A glutamate at the end of a short acidic stretch marks this site on ribosome-binding factor A from an Acidimicrobiia bacterium, along with a helix lined with leucines and isoleucines. Every structure and binding outcome described here is computed, not measured.

Target sequence: MARRRESRPSHYSRSARLGELLREILASELARLDDDRLELASVTGVETSVELSQATVYISALDDEAATVALEALGEHRLHLKQAVARSSAVRKVPDLVFALDPSITAGERIDRILRDLADEAEG

Starting minibinder, 94 residues: QRRTRAIDAFLRLIRKAFEALPVEDGDAVEQLDRAIRENADDPEGLLREAFALLRDFLERFAAQNPRLRPQVDELEQIFEALYRRLIRRARRRR

Folding the sequences together gives this model.
């Protein structure tokens, strides 16, 4: 008894699931690359277009300078990363990869903020 | 064998924590400086010792400020995530 067509996800659900899969694949490949420019870079999210033709890969690093350097390195590894995605049987059409900085606070900025708050509270 | 820029940045953040938070018997910066000197050619050993120093320091701070323990735990988790990435890469280079 197959119910595949009645429970078929929407375009946004398919986009979200592809994004989660790509994040896992790309995070694994990023961790395997022997490139010092990527040492503290992380894939924090992947947003795929509704048409599933483009994936924006968000990168965070220790600070903005490290993130900029990581983006340059990822541009040089783009073909390798597309090939890693292509090897997955769960991905039928490999989207174009675009690398962008995660707009959220960096780990260095989070540390600085927590330290300031802790120091202020301890004095009180 | 040589320290990367990422390891140096990690050590600077640890030093910043030692300098920012009031903890009695504050020789943590001196201990870190000694670890750097003694592990000049051993990035993995340096990372392990520096992170151990940070964890001990943060535990002493949390013991002195128990109401702040959740925030100290958050800080430690961020440092641990960075440590895990650095130590993994340092081990691959050996």
């Amino acid at each position: 008894m197959a119910r595949r067509r009645e429970s078929r996800p929407s375009h946004y659900s398919r986009s979200a699931r592809l994004g989660e899969l790509l994040r896992e694949i790309l995070a694994s490949e990023l961790a395997r690359l022997d490139d010092d420019r990527l040492e503290l870079a992380s894939v924090t999210g992947v947003e795929t277009s509704v048409e599933l033709s483009q994936a924006t890969v968000y990168i965070s690093a220790l600070d903005d300078e490290a993130a900029t350097v990581a983006l340059e390195a990822l541009g040089e590894h783009r073909l390798h990363l597309k090939q890693a995605v292509a090897r997955s049987s769960a991905v039928r059409k490999v989207p174009d990869l675009v690398f962008a900085l995660d707009p959220s606070i960096t780990a260095g900025e989070r540390i600085d903020r927590i330290l300031r708050d802790l120091a202020d509270e301890a004095e009180g | 064998q040589r320290r990367t820029r990422a390891i140096d940045a990690f050590l600077r953040l640890i030093r910043k924590a030692f300098e920012a938070l009031p903890v009695e018997d504050g020789d943590a910066v001196e201990q870190l400086d000694r670890a750097i000197r003694e592990n000049a050619d051993d990035p993995e050993g340096l990372l392990r010792e520096a992170f151990a120093l940070l964890r001990d320091f943060l535990e002493r701070f949390a013991a002195q400020n128990p109401r702040l323990r959740p925030q100290v735990d958050e800080l430690e988790q961020i440092f641990e995530a960075l440590y895990r990435r650095l130590i993994r890469r340092a081990r691959r280079r050996r």

The glutamate, target E39, is surrounded by binder T4, A6, L86, R89 and R93. Binder helices 1 and 4 also cover the hydrophobic row of target I111, I114, L115 and L118. Each design edits the template, meaning the best binder so far.

T4K/I78R replaces a loop threonine that contacts target D36 and hydrogen-bonds to E39, and a helix 4 isoleucine lying against target R110 and I111. Predicted affinity falls sharply. The binder cannot be placed reliably, so its new contacts are unknown; a lost hydrogen bond or repulsion from target R110 could be responsible.

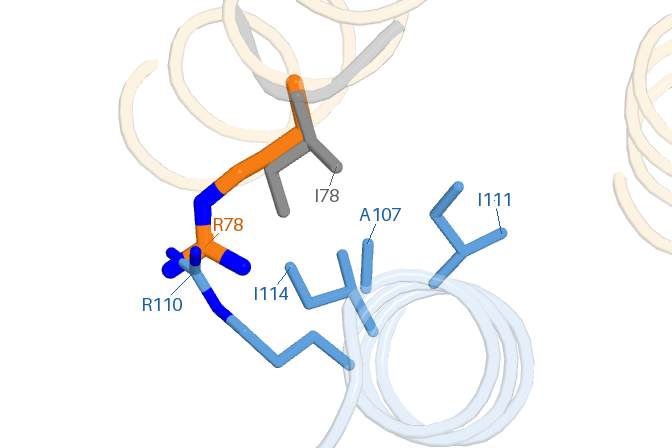
I78R overlaid on the template's pose near target A107, R110, I111 and I114, with the old side chain gray, the new one orange and the target blue. Dashes in these pictures mark polar contacts in a single prediction; some don't hold up in repeat predictions, and the text doesn't count them.

In A17L/R93K, the original alanine touches target L115 and the arginine forms salt bridges with target D36 and E39. The predicted effect is neutral. Leucine meets the same partner and lysine still pairs with target D36, which suggests that either positive side chain can serve.

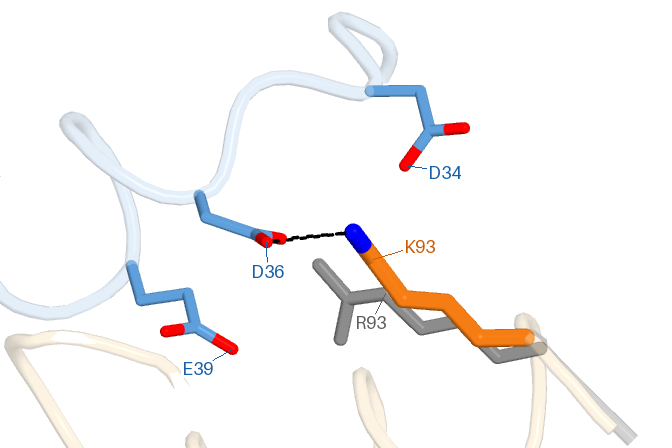
R93K beside target D34, D36 and E39.

Q71R/R89A edits helix 4, where glutamine rests on target L118 and arginine contacts target E39 and the L33 backbone. Predicted affinity holds about level. Binder R71 adds a salt bridge to target D117 and packing against I114, while binder A89 loses the backbone bond. Gain and loss may cancel.

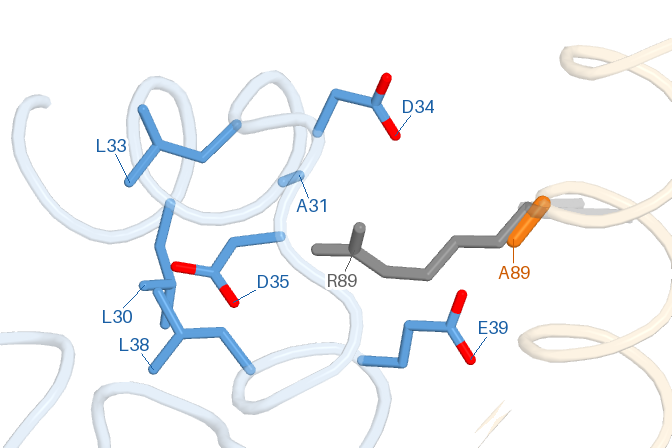
R89A with target L33, E39 and their neighbors.

R92W/R93K changes the arginines that bond to the target's A31 backbone and its D36/E39 pair, respectively. The modelled interaction is essentially unchanged. Tryptophan finds no lasting partner and lysine retains target D36, so the bond from binder R92 looks dispensable, though new polar contacts elsewhere may compensate.

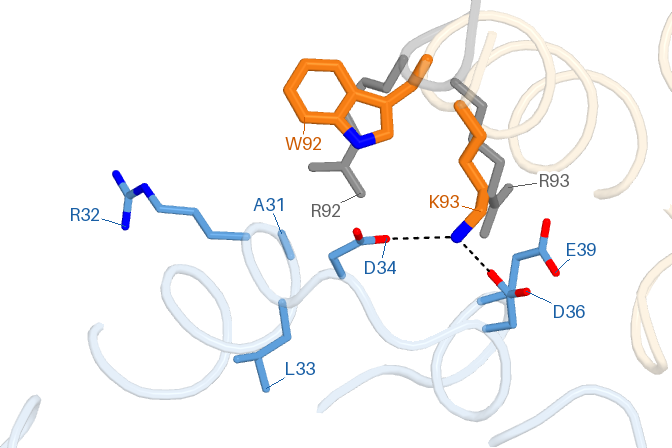
R92W/R93K near target A31, D36 and E39.

R67W/E74A removes the salt bridges from a binder loop to target E121 and from helix 4 to target R110; the glutamate also touches target I114. Predicted affinity rises, and this design becomes the template. Tryptophan only grazes target E121, alanine makes no stable contact, and binder L82 gains target L40. These contacts do not readily explain the improvement.

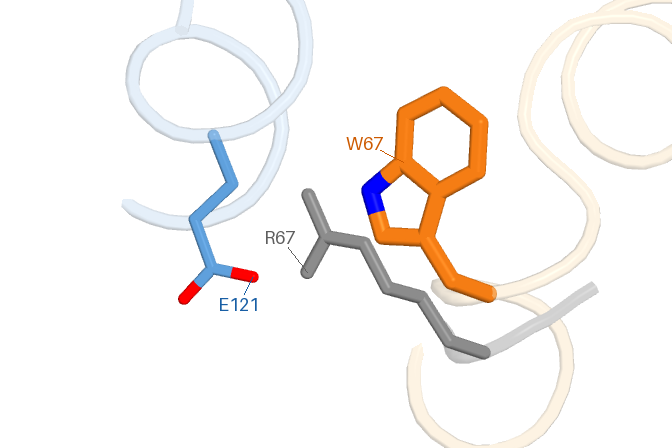
R67W next to target E121.

L68I/L82F alters a loop leucine on target L118 and E121 and a helix 4 leucine on target L40 and L62. The modelled interaction gets much weaker. Both keep their partners and phenylalanine adds target A107, but binder R85 loses its packing on target L40 and its bond to S42. The larger ring may disturb its neighbor.

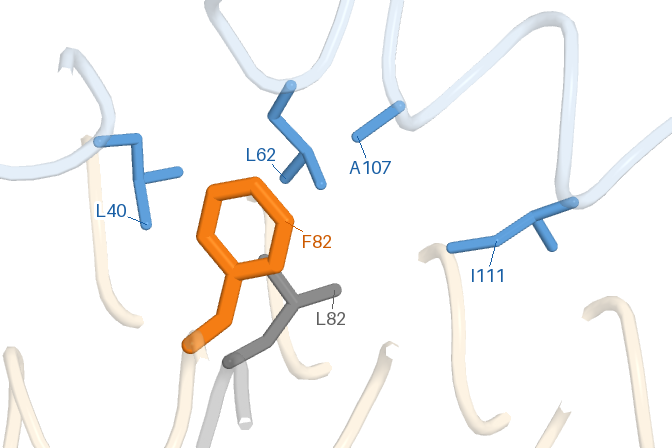
L82F among target L40, L62, A107 and I111.

Q31R/L86A pairs a helix 2 position without stable target contact with a helix 4 leucine covering target E39 and L40. The predicted effect is strongly negative. Neither new residue engages the target, and binder L82 also loses target L40. Lost hydrophobic packing at position 86 is the likelier cause.

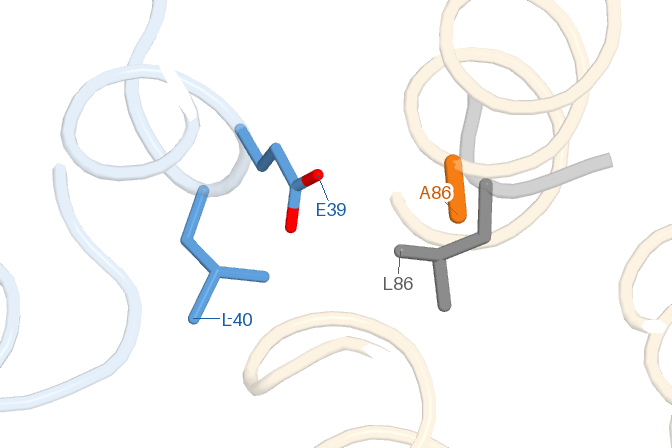
L86A opposite target E39 and L40.

L21F/R93M replaces a loop leucine against target L115, L118 and A119, and the arginine paired with target D36 and E39. Predicted affinity falls. Phenylalanine keeps those hydrophobic partners, but binder P22 leaves target A122, and uncharged methionine cannot form salt bridges. Either loss could matter.

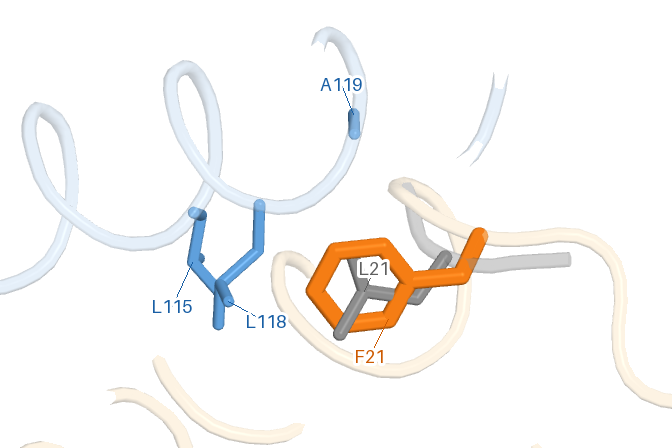
L21F with target L115, L118 and A119.

F10V/N65A shrinks a helix 1 phenylalanine that brushes target L62 and a loop asparagine that brushes target A122. The modelled interaction gets stronger, and both edits join R67W/E74A in the template. Valine lightly touches target L40 and L62, and alanine has no lasting contact. Smaller side chains may let the surfaces settle together, but the contacts show no clear cause.

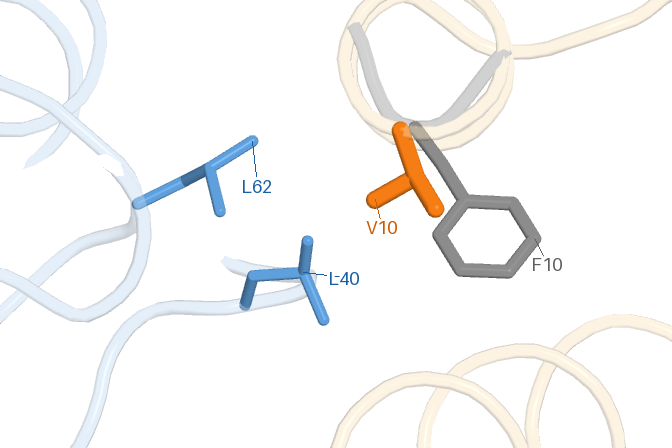
F10V near target L40 and L62.

R5V/A6K edits the start of helix 1, where arginine skims target E65 and V69 and alanine sits against target E39 and L40. Predicted affinity falls steeply. Valine is disengaged; lysine keeps alanine's partners, but binder L82 and R85 stop packing against target L40. A long side chain at position 6 may crowd this patch.

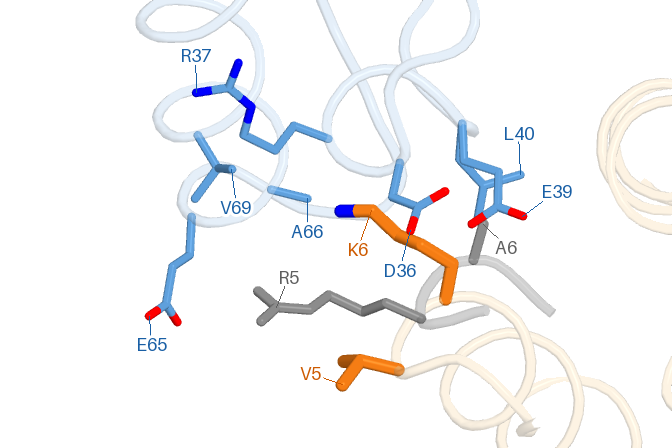
R5V/A6K with target E39, L40, E65 and V69.

R5M/A20G changes helix 1 residues in only glancing contact, the first with target E65 and V69, the second with target A119. The predicted effect is negative. Methionine loses touch with the target, while glycine stays near target A119. Removing a positive charge near an acid, or loosening the helix with glycine, could account for this.

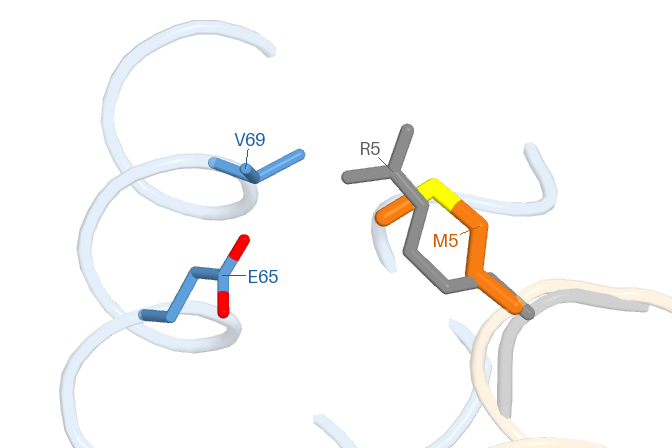
R5M beside target E65 and V69.

L68M/I78M substitutes the leucine on target L118 and E121 and the isoleucine on target R110 and I111. Predicted affinity barely moves, and the template stays. The methionines preserve these contacts, with binder M68 also reaching target A122. Flexible hydrophobic side chains apparently fit both places.

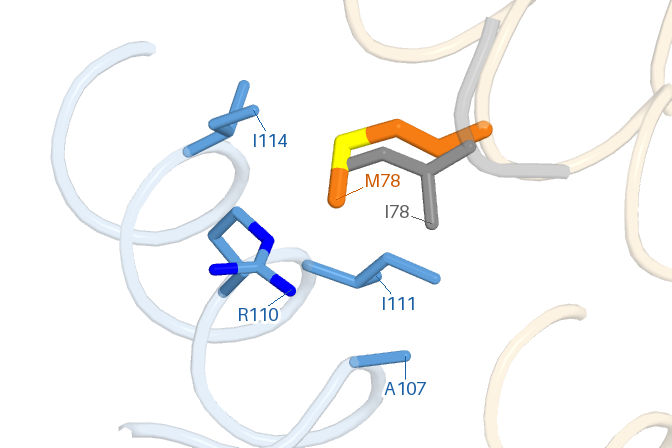
I78M among target A107, R110, I111 and I114.

In L75F/R89N, the original leucine lies on target I111 and I114, and the arginine bonds to the backbone of target L30 and L33. The modelled interaction gets weaker. Phenylalanine spreads to target L115 and L118 as binder Q71 loses the latter, and asparagine trades the backbone bonds for a bond to target E39. The ring may displace useful packing, though neither edit is isolated.

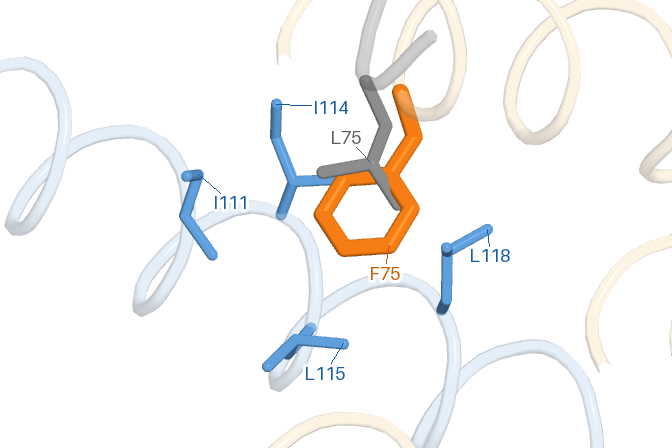
L75F against target I111, I114, L115 and L118.

A6T/F79M replaces the alanine on target E39 and L40 and a helix 4 phenylalanine on target I111. There is a large fall in predicted affinity. Threonine adds a hydrogen bond to target E39 and methionine keeps its partner, yet binder R85 loses target S42 and binder L86 loses target E39. As with A6K, extra bulk may unsettle helix 4.

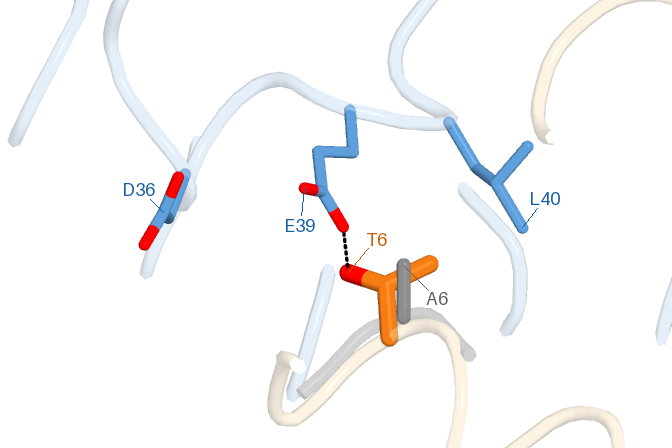
A6T with target D36, E39 and L40.

R5W/R93V exchanges the arginine skimming target E65 and V69 and the one bridging target D36 and E39. The predicted effect is heavily negative. Tryptophan packs more fully against target E65 and V69, but valine makes no stable contact. Added packing seemingly cannot offset the loss of positive charge on this acidic surface.

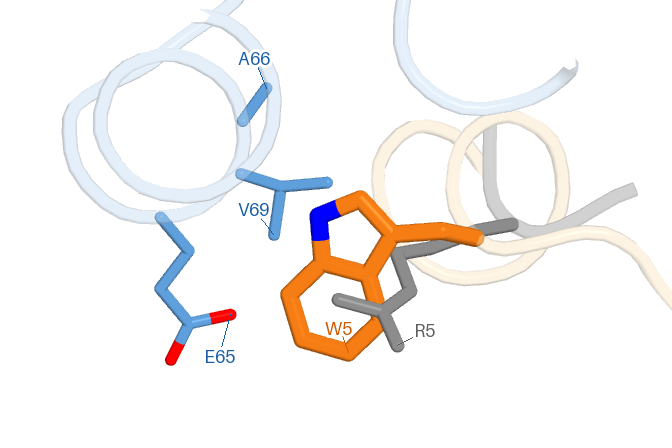
R5W beside target E65, A66 and V69.

T4Q/A20Q lengthens the threonine on target D36 and E39 and the alanine just reaching target A119. The modelled interaction becomes far weaker. Binder Q4 loses its hold on the target, and binder Q20 only grazes target L115, R116 and A119. Together with T4K, this suggests that threonine's short reach suits the acidic stretch.

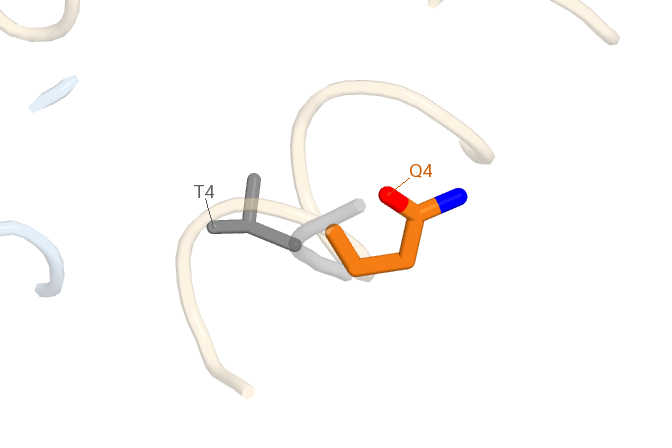
T4Q, with the template overlaid on the new pose and no target residue near enough to draw.

R85I/R89A removes arginines that hydrogen-bond to the target, the first at S42 and the L40/A41 backbone, the second at the L30/L33 backbone. Predicted affinity falls. The replacements retain only packing, on target L40 and E39. Because R89A is tolerated alongside Q71R, the bonds from position 85 are probably the greater loss.

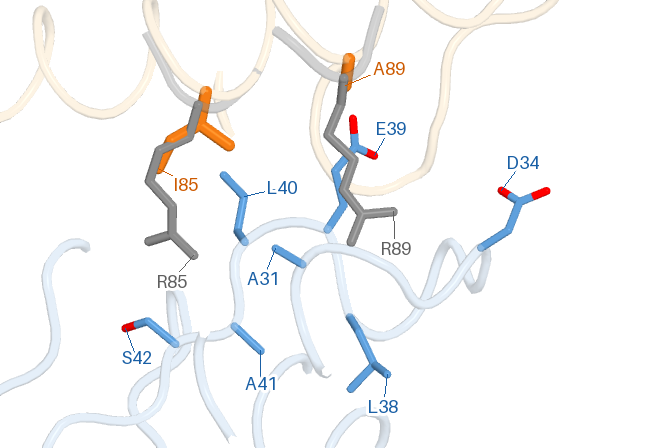
R85I/R89A near target E39, L40, A41 and S42.

A20E/R85Q changes the alanine near target A119 and the arginine bonded to target L40, A41 and S42. The predicted effect is strongly negative. The binder shifts: its Q85 bonds to the target L38 backbone, its E20 lies on target L115 close to target D112, and its T4 loses contact. Repulsion between the acids and loss of the arginine's bonds may both contribute.

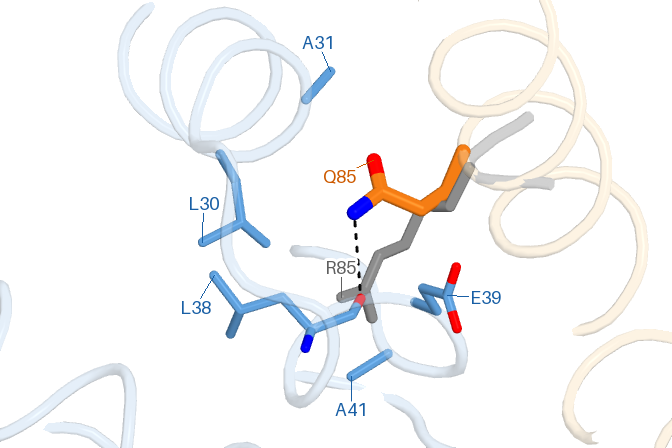
R85Q near target L38, E39 and A41, with the template overlaid on the new pose.

The best design carries F10V/N65A/R67W/E74A. Its interface is modelled with confidence, and its predicted affinity is far above that of the starting binder.

Final sequence: QRRTRAIDAVLRLIRKAFEALPVEDGDAVEQLDRAIRENADDPEGLLREAFALLRDFLERFAAQAPWLRPQVDALEQIFEALYRRLIRRARRRR

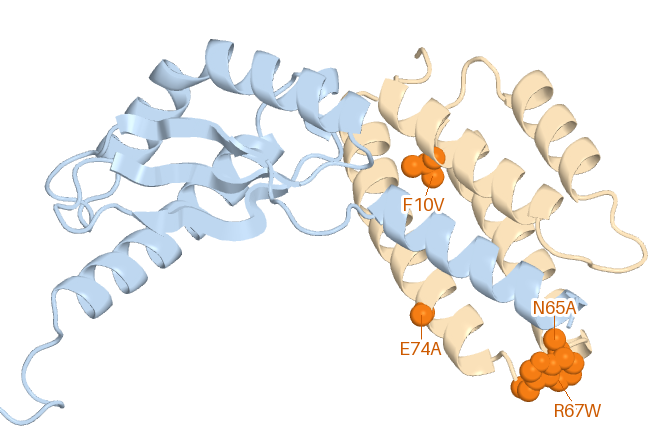
The final complex, with the target pale blue, the binder pale orange and the side chains that differ from the start as orange spheres.

The predictions favor a binder that covers target I111, I114, L115 and L118 with hydrophobic side chains, here binder L13, L21, F61, L68, V72, L75, I78 and F79. Methionine is tolerated at 68 and 78. Around target E39 and L40, they favor a short hydrogen-bonding threonine at binder position 4, a small alanine at 6, leucines at 82 and 86, an arginine at 85 to reach the target backbone, and arginine or lysine at 93 to meet the acids. At the margins, they prefer F10V/N65A and R67W/E74A, even though the latter gives up salt bridges.

Since the edits come in pairs, single-position rules remain inferences. With that caveat, the predictions argue against bulk at binder position 6, phenylalanine in place of leucine at 21, 75 or 82, loss of positive charge at 5 or 93, and like charges facing target R110 or D112.